# Shaping a minibinder against a DUF3574 protein

Our target is a bacterial DUF3574 domain-containing protein.

Here is its sequence: MRRLAPLFILWAIACSSVLYVREQCDTLYFGTARPDGTSVTDAEWRQFVREVIEPHVPGFTQWAAQGEWKGKSEATHIVQIVHSAREQPPIAQMIAEYKQRFAQESVLHVRSIVWLQVR

And here is the starting minibinder: MSKEELEEFFKESVERITREYLEEKVKPRNKIEDIEVEVEVEMKGDILDINVEIILKNSDDEILVFISIDAPPEKVYDKLEKNLEMLNKHLKNN

Co-folded model of the target and the binder:
């Protein structure tokens, strides 16, 4: 009923602080170029995810992007983990393990606040 | 120059240059309020390894950025620039 939308909006606003939970969204950028000129393969990436990420993170989102830097293209794996502040995934350890396994020289980690609707 | 003197020289130089770059090029552009830079230098024989840990926070602590670089000296600033460009893209898309 379109004419009830103003009233519903006011109720949603009044209840929104009760219905929304503040969580942390960690976005990790895993570059695939190695110093020796080779790349982290998809098989190596899947193994890293299975062995290092999945044991500590029951749910996450991942996708791939092509990065361009000074005329060079690099595939990048992006992992996004949404979690409560009380349930901290071991992100520093994941980053250290990635850098060690694949001779990666840098990793970008961005944490932001998200508001999730609980139902 | 002794090992310890060389390590301290690189630590101080990298920290200063990194902080100056972030203050000039990043802090105003991204509403960053706090910049933390931690540098560790290890010399193994004739090879220097530099670790730079950067933490950036906005004024409301709504965004917290960690950049971890572990590279030889000649690569550190290229890696820093690359990660900052990725950060800018992230912030535009989010």
């Amino acid at each position: 009923m379109r004419r009830l939308a103003p009233l519903f909006i006011l109720w949603a606003i009044a209840c929104s602080s009760v219905l929304y939970v503040r969580e942390q969204c960690d976005t990790l950028y895993f570059g695939t170029a190695r110093p020796d000129g080779t790349s982290v393969t998809d098989a190596e990436w899947r193994q890293f995810v299975r062995e290092v990420i999945e044991p500590h993170v029951p749910g996450f989102t991942q996708w791939a992007a092509q990065g361009e830097w000074k005329g060079k293209s690099e595939a990048t794996h992006i992992v996004q983990i949404v979690h409560s502040a009380r349930e901290q995934p071991p992100i520093a350890q994941m980053i250290a393990e990635y850098k060690q396994r694949f001779a990666q020289e840098s990793v970008l980690h961005v944490r932001s606040i998200v508001w999730l609707q609980v139902r | 120059m002794s090992k310890e003197e060389l390590e301290e020289f690189f630590k101080e130089s990298v920290e200063r240059i990194t902080r100056e770059y972030l203050e000039e090029k990043v802090k105003p552009r991204n509403k960053i309020e706090d910049i933390e830079v931690e540098v560790e230098v290890e010399m193994k024989g004739d090879i220097l390894d530099i670790n730079v840990e950067i933490i950036l926070k906005n004024s409301d602590d709504e965004i917290l950025v960690f950049i971890s670089i572990d590279a030889p000296p000649e690569k550190v600033y290229d890696k820093l620039e690359k990660n900052l460009e990725m950060l800018n893209k992230h912030l535009k898309n989010n």

All the structures and outcomes that follow are computed predictions about the interface, not measurements.

## The third strand and the second helix

Let's begin with p.Asp70Ser. The binder's Asp70, on its third strand, rests against the target's Lys99 and makes a backbone hydrogen bond with the target's Glu105.

This mutant is predicted to bind better, and it becomes the working design. Ser70 keeps the backbone bond and now hydrogen-bonds to Lys99, although the binder's Val65 loses contact with the target's Val110. You might expect an acid to suit a lysine best, but a small hydroxyl side chain seems to fit the geometry here more neatly.

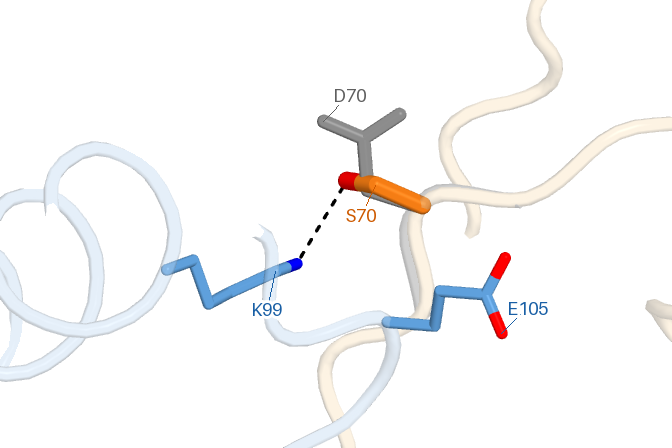
Here is p.Asp70Ser beside the target's Lys99 and Glu105, with the old side chain in gray, the new one in orange and target residues in blue. Dashes in these pictures mark polar contacts in a single prediction; the text counts only contacts that most of the models share.

Next door is p.Ile69Thr. The binder's Ile69 only grazes the target's Lys99, Glu105 and Ser106.

Predicted binding is far worse, so isoleucine stays. The mutant cannot be placed on the target with any certainty. Such faint contacts don't explain the loss; perhaps the hydrophobic isoleucine supports the binder's own fold and holds the strand in position.

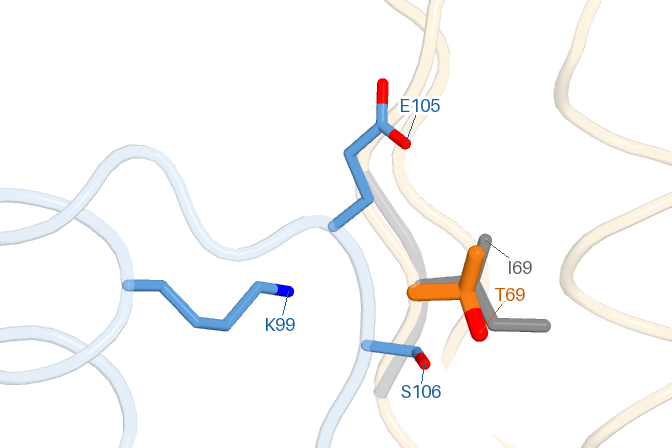
The p.Ile69Thr mutant is laid onto the working design's pose, near the target's Lys99, Glu105 and Ser106.

Now cross to the binder's second helix for p.Met86Ile. Met86 lies against the target's Tyr29 and Leu108.

The mutant is predicted to bind about as well as the working design, and we keep methionine. Isoleucine reaches the same target residues, which suggests that this spot accepts more than one hydrophobic shape.

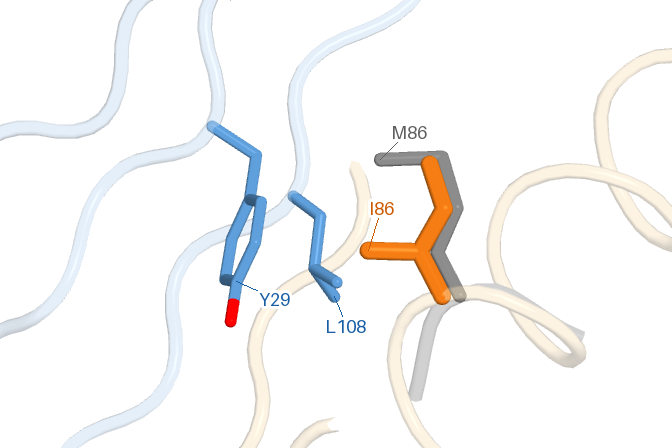
This view shows p.Met86Ile with the target's Tyr29 and Leu108.

One turn along the helix comes p.His90Tyr. The binder's His90 nestles among the target's Thr27, Tyr29 and Val110, and hydrogen-bonds to Tyr29.

Here the prediction is for far worse binding, and histidine remains. The binder settles in a different pose, with Tyr90 against the target's Val21, Glu23 and Val118 and hydrogen-bonded to Glu23. Tyrosine is probably too long to reproduce histidine's fit at the original site.

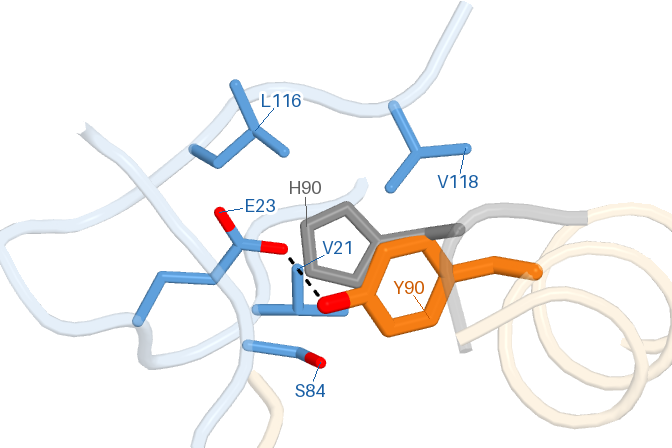
For p.His90Tyr, the old binder is laid onto the new pose, by the target's Val21, Glu23, Ser84, Leu116 and Val118.

Back on the strand, consider p.Ala71Val. The binder's Ala71 touches Glu105, in a loop of the target.

Predicted binding is essentially unchanged, so we stay with alanine. Valine touches the same glutamate, and its extra carbons apparently find nothing more to grip.

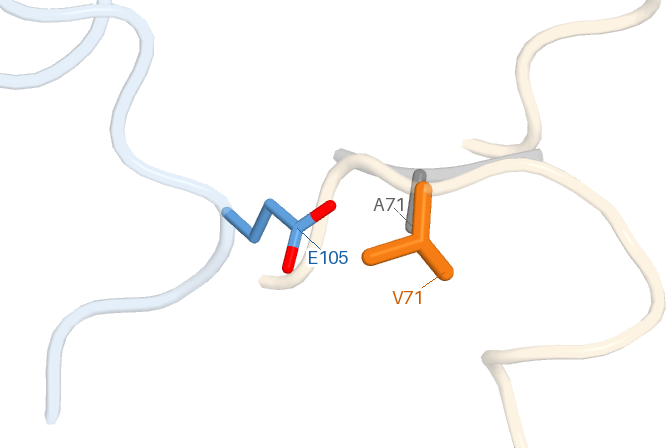
We see p.Ala71Val next to the target's Glu105.

What about p.Asn83Val, on the helix? The binder's Asn83 hydrogen-bonds to the target's Ser106.

This one is predicted to bind far worse and is set aside. The modelled binder shifts to another pose, where Val83 meets the target's Leu19. Valine's side chain cannot make a hydrogen bond, so a likely reading is that the polar link to Ser106 helps to seat the helix.

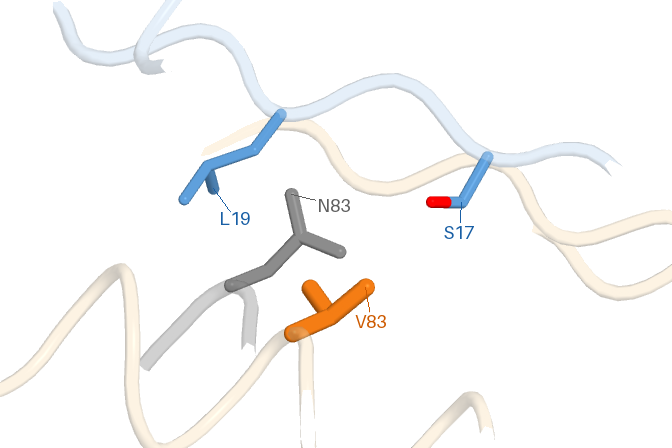
For p.Asn83Val, the old binder is overlaid on the new pose, with the target's Ser17 and Leu19 drawn.

## Along the paired strands

Take p.Val65His, on the binder strand that pairs with the target's. In the working design, Val65 only brushes the target's Leu108, His109 and Val110.

The histidine mutant is predicted to bind far worse, and valine stays. No reliable arrangement of the complex emerges. With no new contacts to inspect, we can only suppose that a larger, polar ring is hard to accommodate beside the hydrophobic Leu108 and Val110.

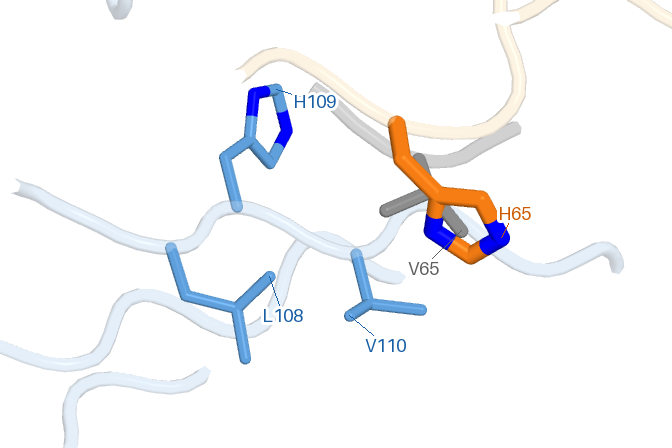
The p.Val65His mutant is placed on the working design's pose, alongside the target's Leu108, His109 and Val110.

Further along is p.Ser68Pro. The binder's Ser68 hydrogen-bonds to the target's Lys99 and pairs, backbone to backbone, with the target's Val107.

Far worse binding is predicted, so we retain serine. The mutant has no dependable position on the target. Proline lacks both a backbone amide hydrogen and serine's hydroxyl, and it tends to distort strands, so it plausibly breaks up the pairing.

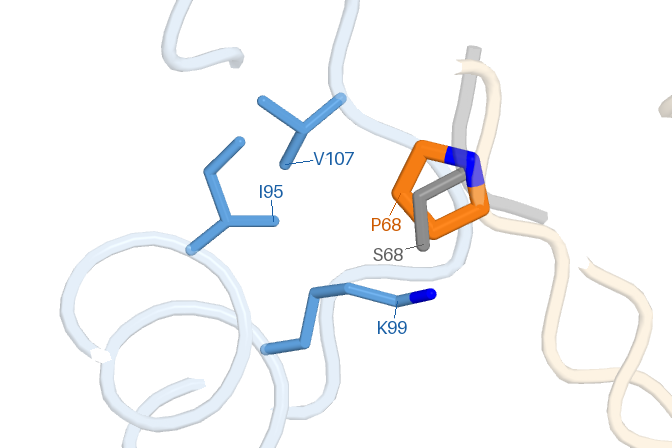
Here p.Ser68Pro is overlaid on the working design's pose, with the target's Ile95, Lys99 and Val107.

Now try p.Ser70Tyr. Recall that the binder's Ser70 hydrogen-bonds to the target's Lys99 and, through the backbone, to the target's Glu105.

With tyrosine, the design is predicted to bind far worse, and Ser70 is kept. Where this mutant would sit is left uncertain. Tyrosine has a hydroxyl too, but carries it at the end of a large ring, for which there may be no room.

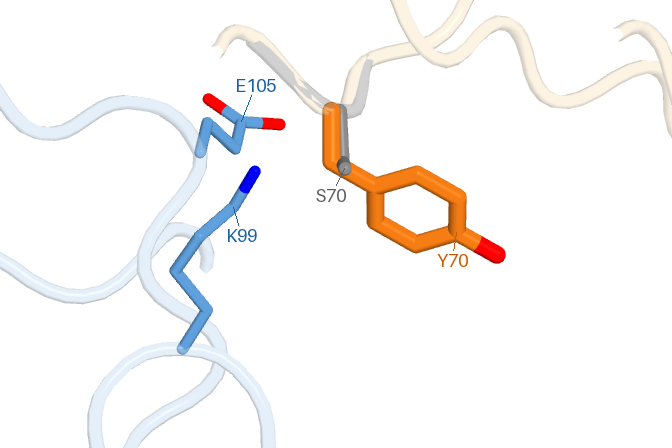
The p.Ser70Tyr mutant is shown in the working design's pose, beside the target's Lys99 and Glu105.

That brings us to p.Phe66Ile. The binder's Phe66 leans on the target's His109 and shares a backbone hydrogen bond with it.

Predicted binding stays about level, and the mutation is not carried forward. Ile66 preserves both kinds of contact, so an aromatic ring seems unnecessary. Elsewhere, the binder's Glu62 trades its backbone bond to the target's Ile113 for a salt bridge to the target's Arg22, and the binder's Leu87 gains contact with the target's Val110.

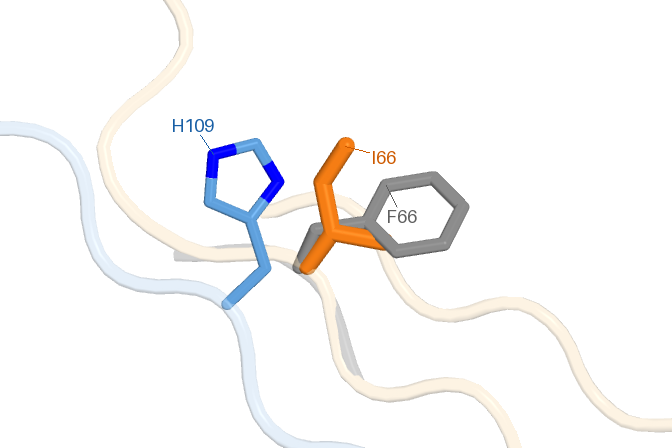
This close-up shows p.Phe66Ile with the target's His109.

Two residues back is p.Leu64Glu. The binder's Leu64 lies along the target's Arg111, and their backbones are hydrogen-bonded.

The mutant is predicted to bind better, so Glu64 joins Ser70 in the working design. Glutamate keeps the same contacts with Arg111. Meanwhile, the binder's Val65 regains the target's Val110, while its Glu62 and Ile67 lose their links to the target's Ile113 and Leu108, respectively. A negative charge near arginine plausibly helps, but no salt bridge appears there, so the contacts alone don't explain the gain.

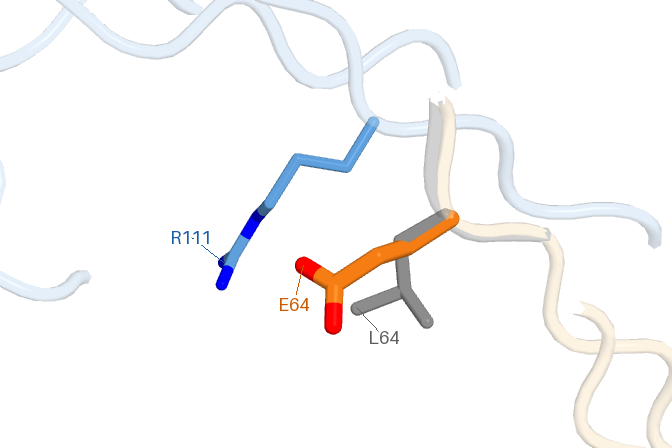
Here is p.Leu64Glu alongside the target's Arg111.

## The helix face and the strand beside it

On the helix again, we have p.Asn83Phe. The binder's Asn83 still makes its hydrogen bond to the target's Ser106.

Against the updated working design, this mutant is predicted to bind far worse, so asparagine stays. Phe83 spreads over the target's Ser106, Val107 and Leu108, but the hydrogen bond is gone, and the binder's Leu87 loses touch with Leu108. As with valine, the missing polar link is the likely cost, perhaps compounded here by bulk.

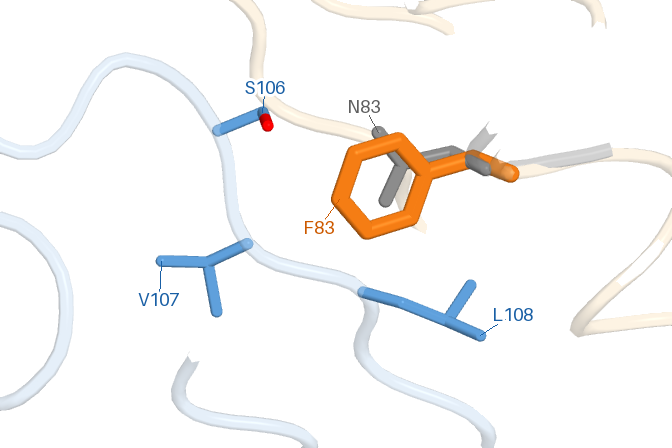
We see p.Asn83Phe with the target's Ser106, Val107 and Leu108.

Stay at that position for p.Asn83Glu, which again replaces the binder's hydrogen-bonding partner for the target's Ser106.

This time predicted binding is about the same, and the working design keeps Asn83. Glu83 both touches Ser106 and hydrogen-bonds to it. Set beside valine and phenylalanine, it suggests that the bond matters more than the exact length or charge of the side chain.

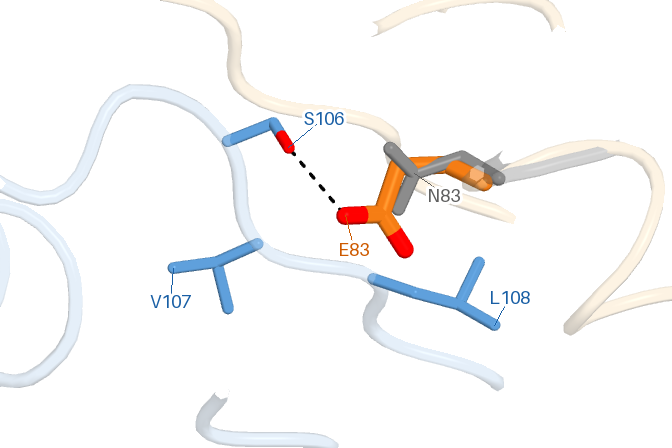
The target's Ser106, Val107 and Leu108 are drawn around p.Asn83Glu.

Next comes p.Met86Phe. The binder's Met86, remember, sits against the target's Tyr29 and Leu108.

The prediction shows no real change in binding, and methionine remains. Phe86 contacts the target's Gly67 and Glu68 instead. The new contacts may offset those lost, and together with isoleucine this points to a tolerant position.

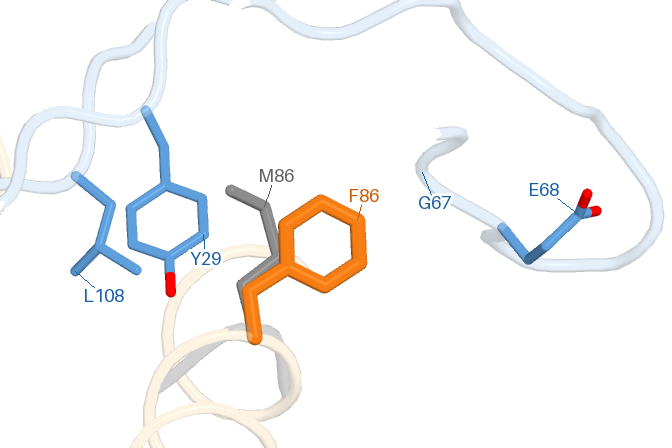
This view shows p.Met86Phe among the target's Tyr29, Gly67, Glu68 and Leu108.

Earlier in the helix is p.Asp78Ser. The binder's Asp78 touches and hydrogen-bonds to the target's Trp69, and forms a salt bridge with the target's Lys70.

The mutant is predicted to bind about equally well and is not adopted. Serine gives up those bonds and only skims Trp69. Why so little cost? Possibly these polar interactions are exposed to water, which competes for them, so they add little overall.

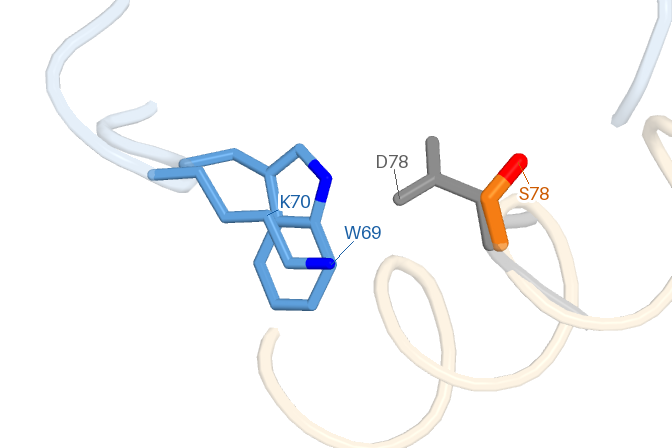
Here is p.Asp78Ser near the target's Trp69 and Lys70.

Over on the strand, we have p.Phe66Leu. The binder's Phe66 rests on the target's His109 and pairs with its backbone.

Once more, predicted binding hardly moves, and phenylalanine stays. Leu66 keeps the backbone bond but no longer rests on the histidine. With isoleucine also tolerated, the backbone seems to be this position's main contribution.

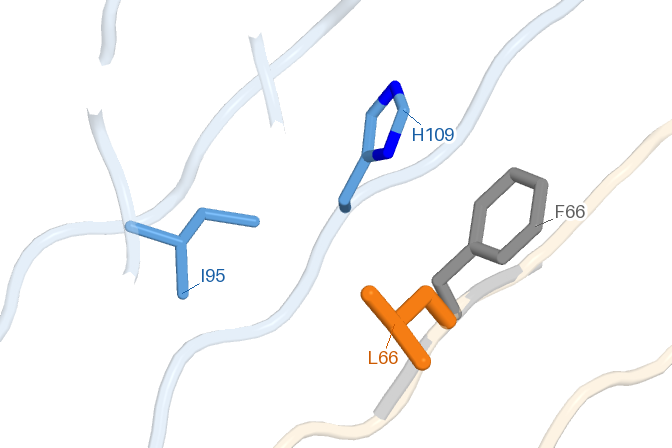
The target's His109 is drawn beside p.Phe66Leu.

Now look at p.Asp78Glu, on the helix. The binder's aspartate, as we saw, engages the target's Trp69 and Lys70.

Binding is predicted to be much the same, leaving Asp78 in place. Although glutamate preserves the charge, it forms no salt bridge and makes only glancing contact with Trp69. That supports the idea that this position's contacts are dispensable.

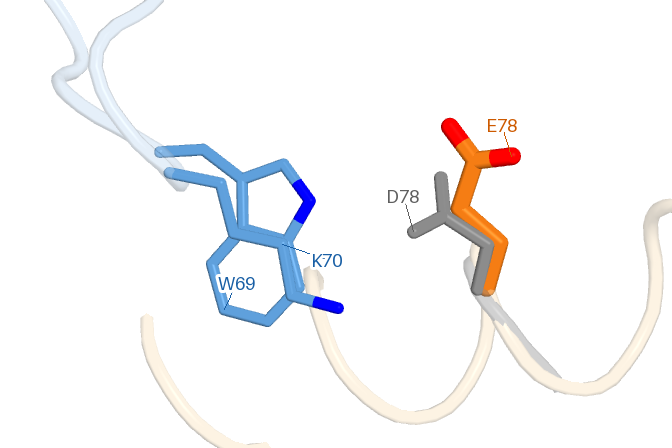
This close-up shows p.Asp78Glu with the target's Trp69 and Lys70.

Turn to the strand for p.Ser70Thr. The binder's Ser70 has its hydrogen bond to the target's Lys99 and its backbone bond to the target's Glu105.

The threonine mutant is predicted to bind about as well, so serine is retained. Thr70 makes the same bonds. Given aspartate and tyrosine, the position appears to favor a small hydroxyl side chain, with room for an extra methyl group.

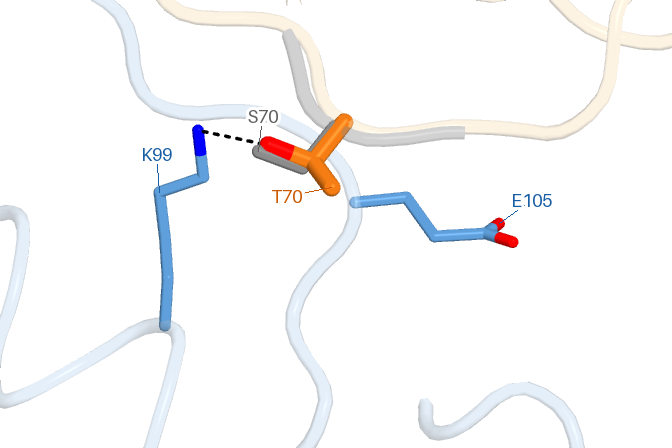
We see p.Ser70Thr beside the target's Lys99 and Glu105.

## The interface as a whole

The best design overall is p.Leu64Glu/p.Ser70Ser. It is predicted to bind far better than the starting minibinder, and its interface is modelled with confidence.

Here is its sequence: MSKEELEEFFKESVERITREYLEEKVKPRNKIEDIEVEVEVEMKGDILDINVEIILKNSDDEIEVFISISAPPEKVYDKLEKNLEMLNKHLKNN

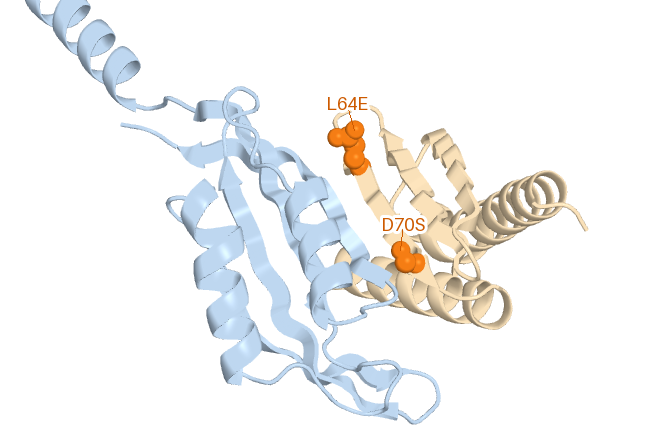
The whole complex shows the target in pale blue and the binder in pale orange, with the side chains of p.Leu64Glu/p.Ser70Ser as orange spheres.

So what does this target want? The predictions favor a binder strand whose positions 64, 66, 68 and 70 pair with the backbone of the target's Arg111, His109, Val107 and Glu105. Along it, they prefer glutamate to leucine at 64, and serine or threonine at 70, which joins Ser68 in bonding to the target's Lys99. They also favor keeping the hydrophobic Val65 and Ile69, however light their contacts can look.

On the binder's helix, the predictions favor a hydrogen-bonding asparagine or glutamate at 83, facing the target's Ser106, and histidine at 90, against the target's Thr27, Tyr29 and Val110. The binder's Lys75 and Lys79 form salt bridges with the target's Glu105, and its Lys82 with the target's Glu74, though no mutant tests their worth. Binder positions 66, 71 and 86 accept the other hydrophobic residues tried, and 78 can give up its salt bridge.

The things to avoid, by these predictions, are proline at 68, tyrosine at 70 or 90, the more polar histidine at 65 or threonine at 69, and a nonpolar side chain at 83 that cannot hydrogen-bond to the target's Ser106.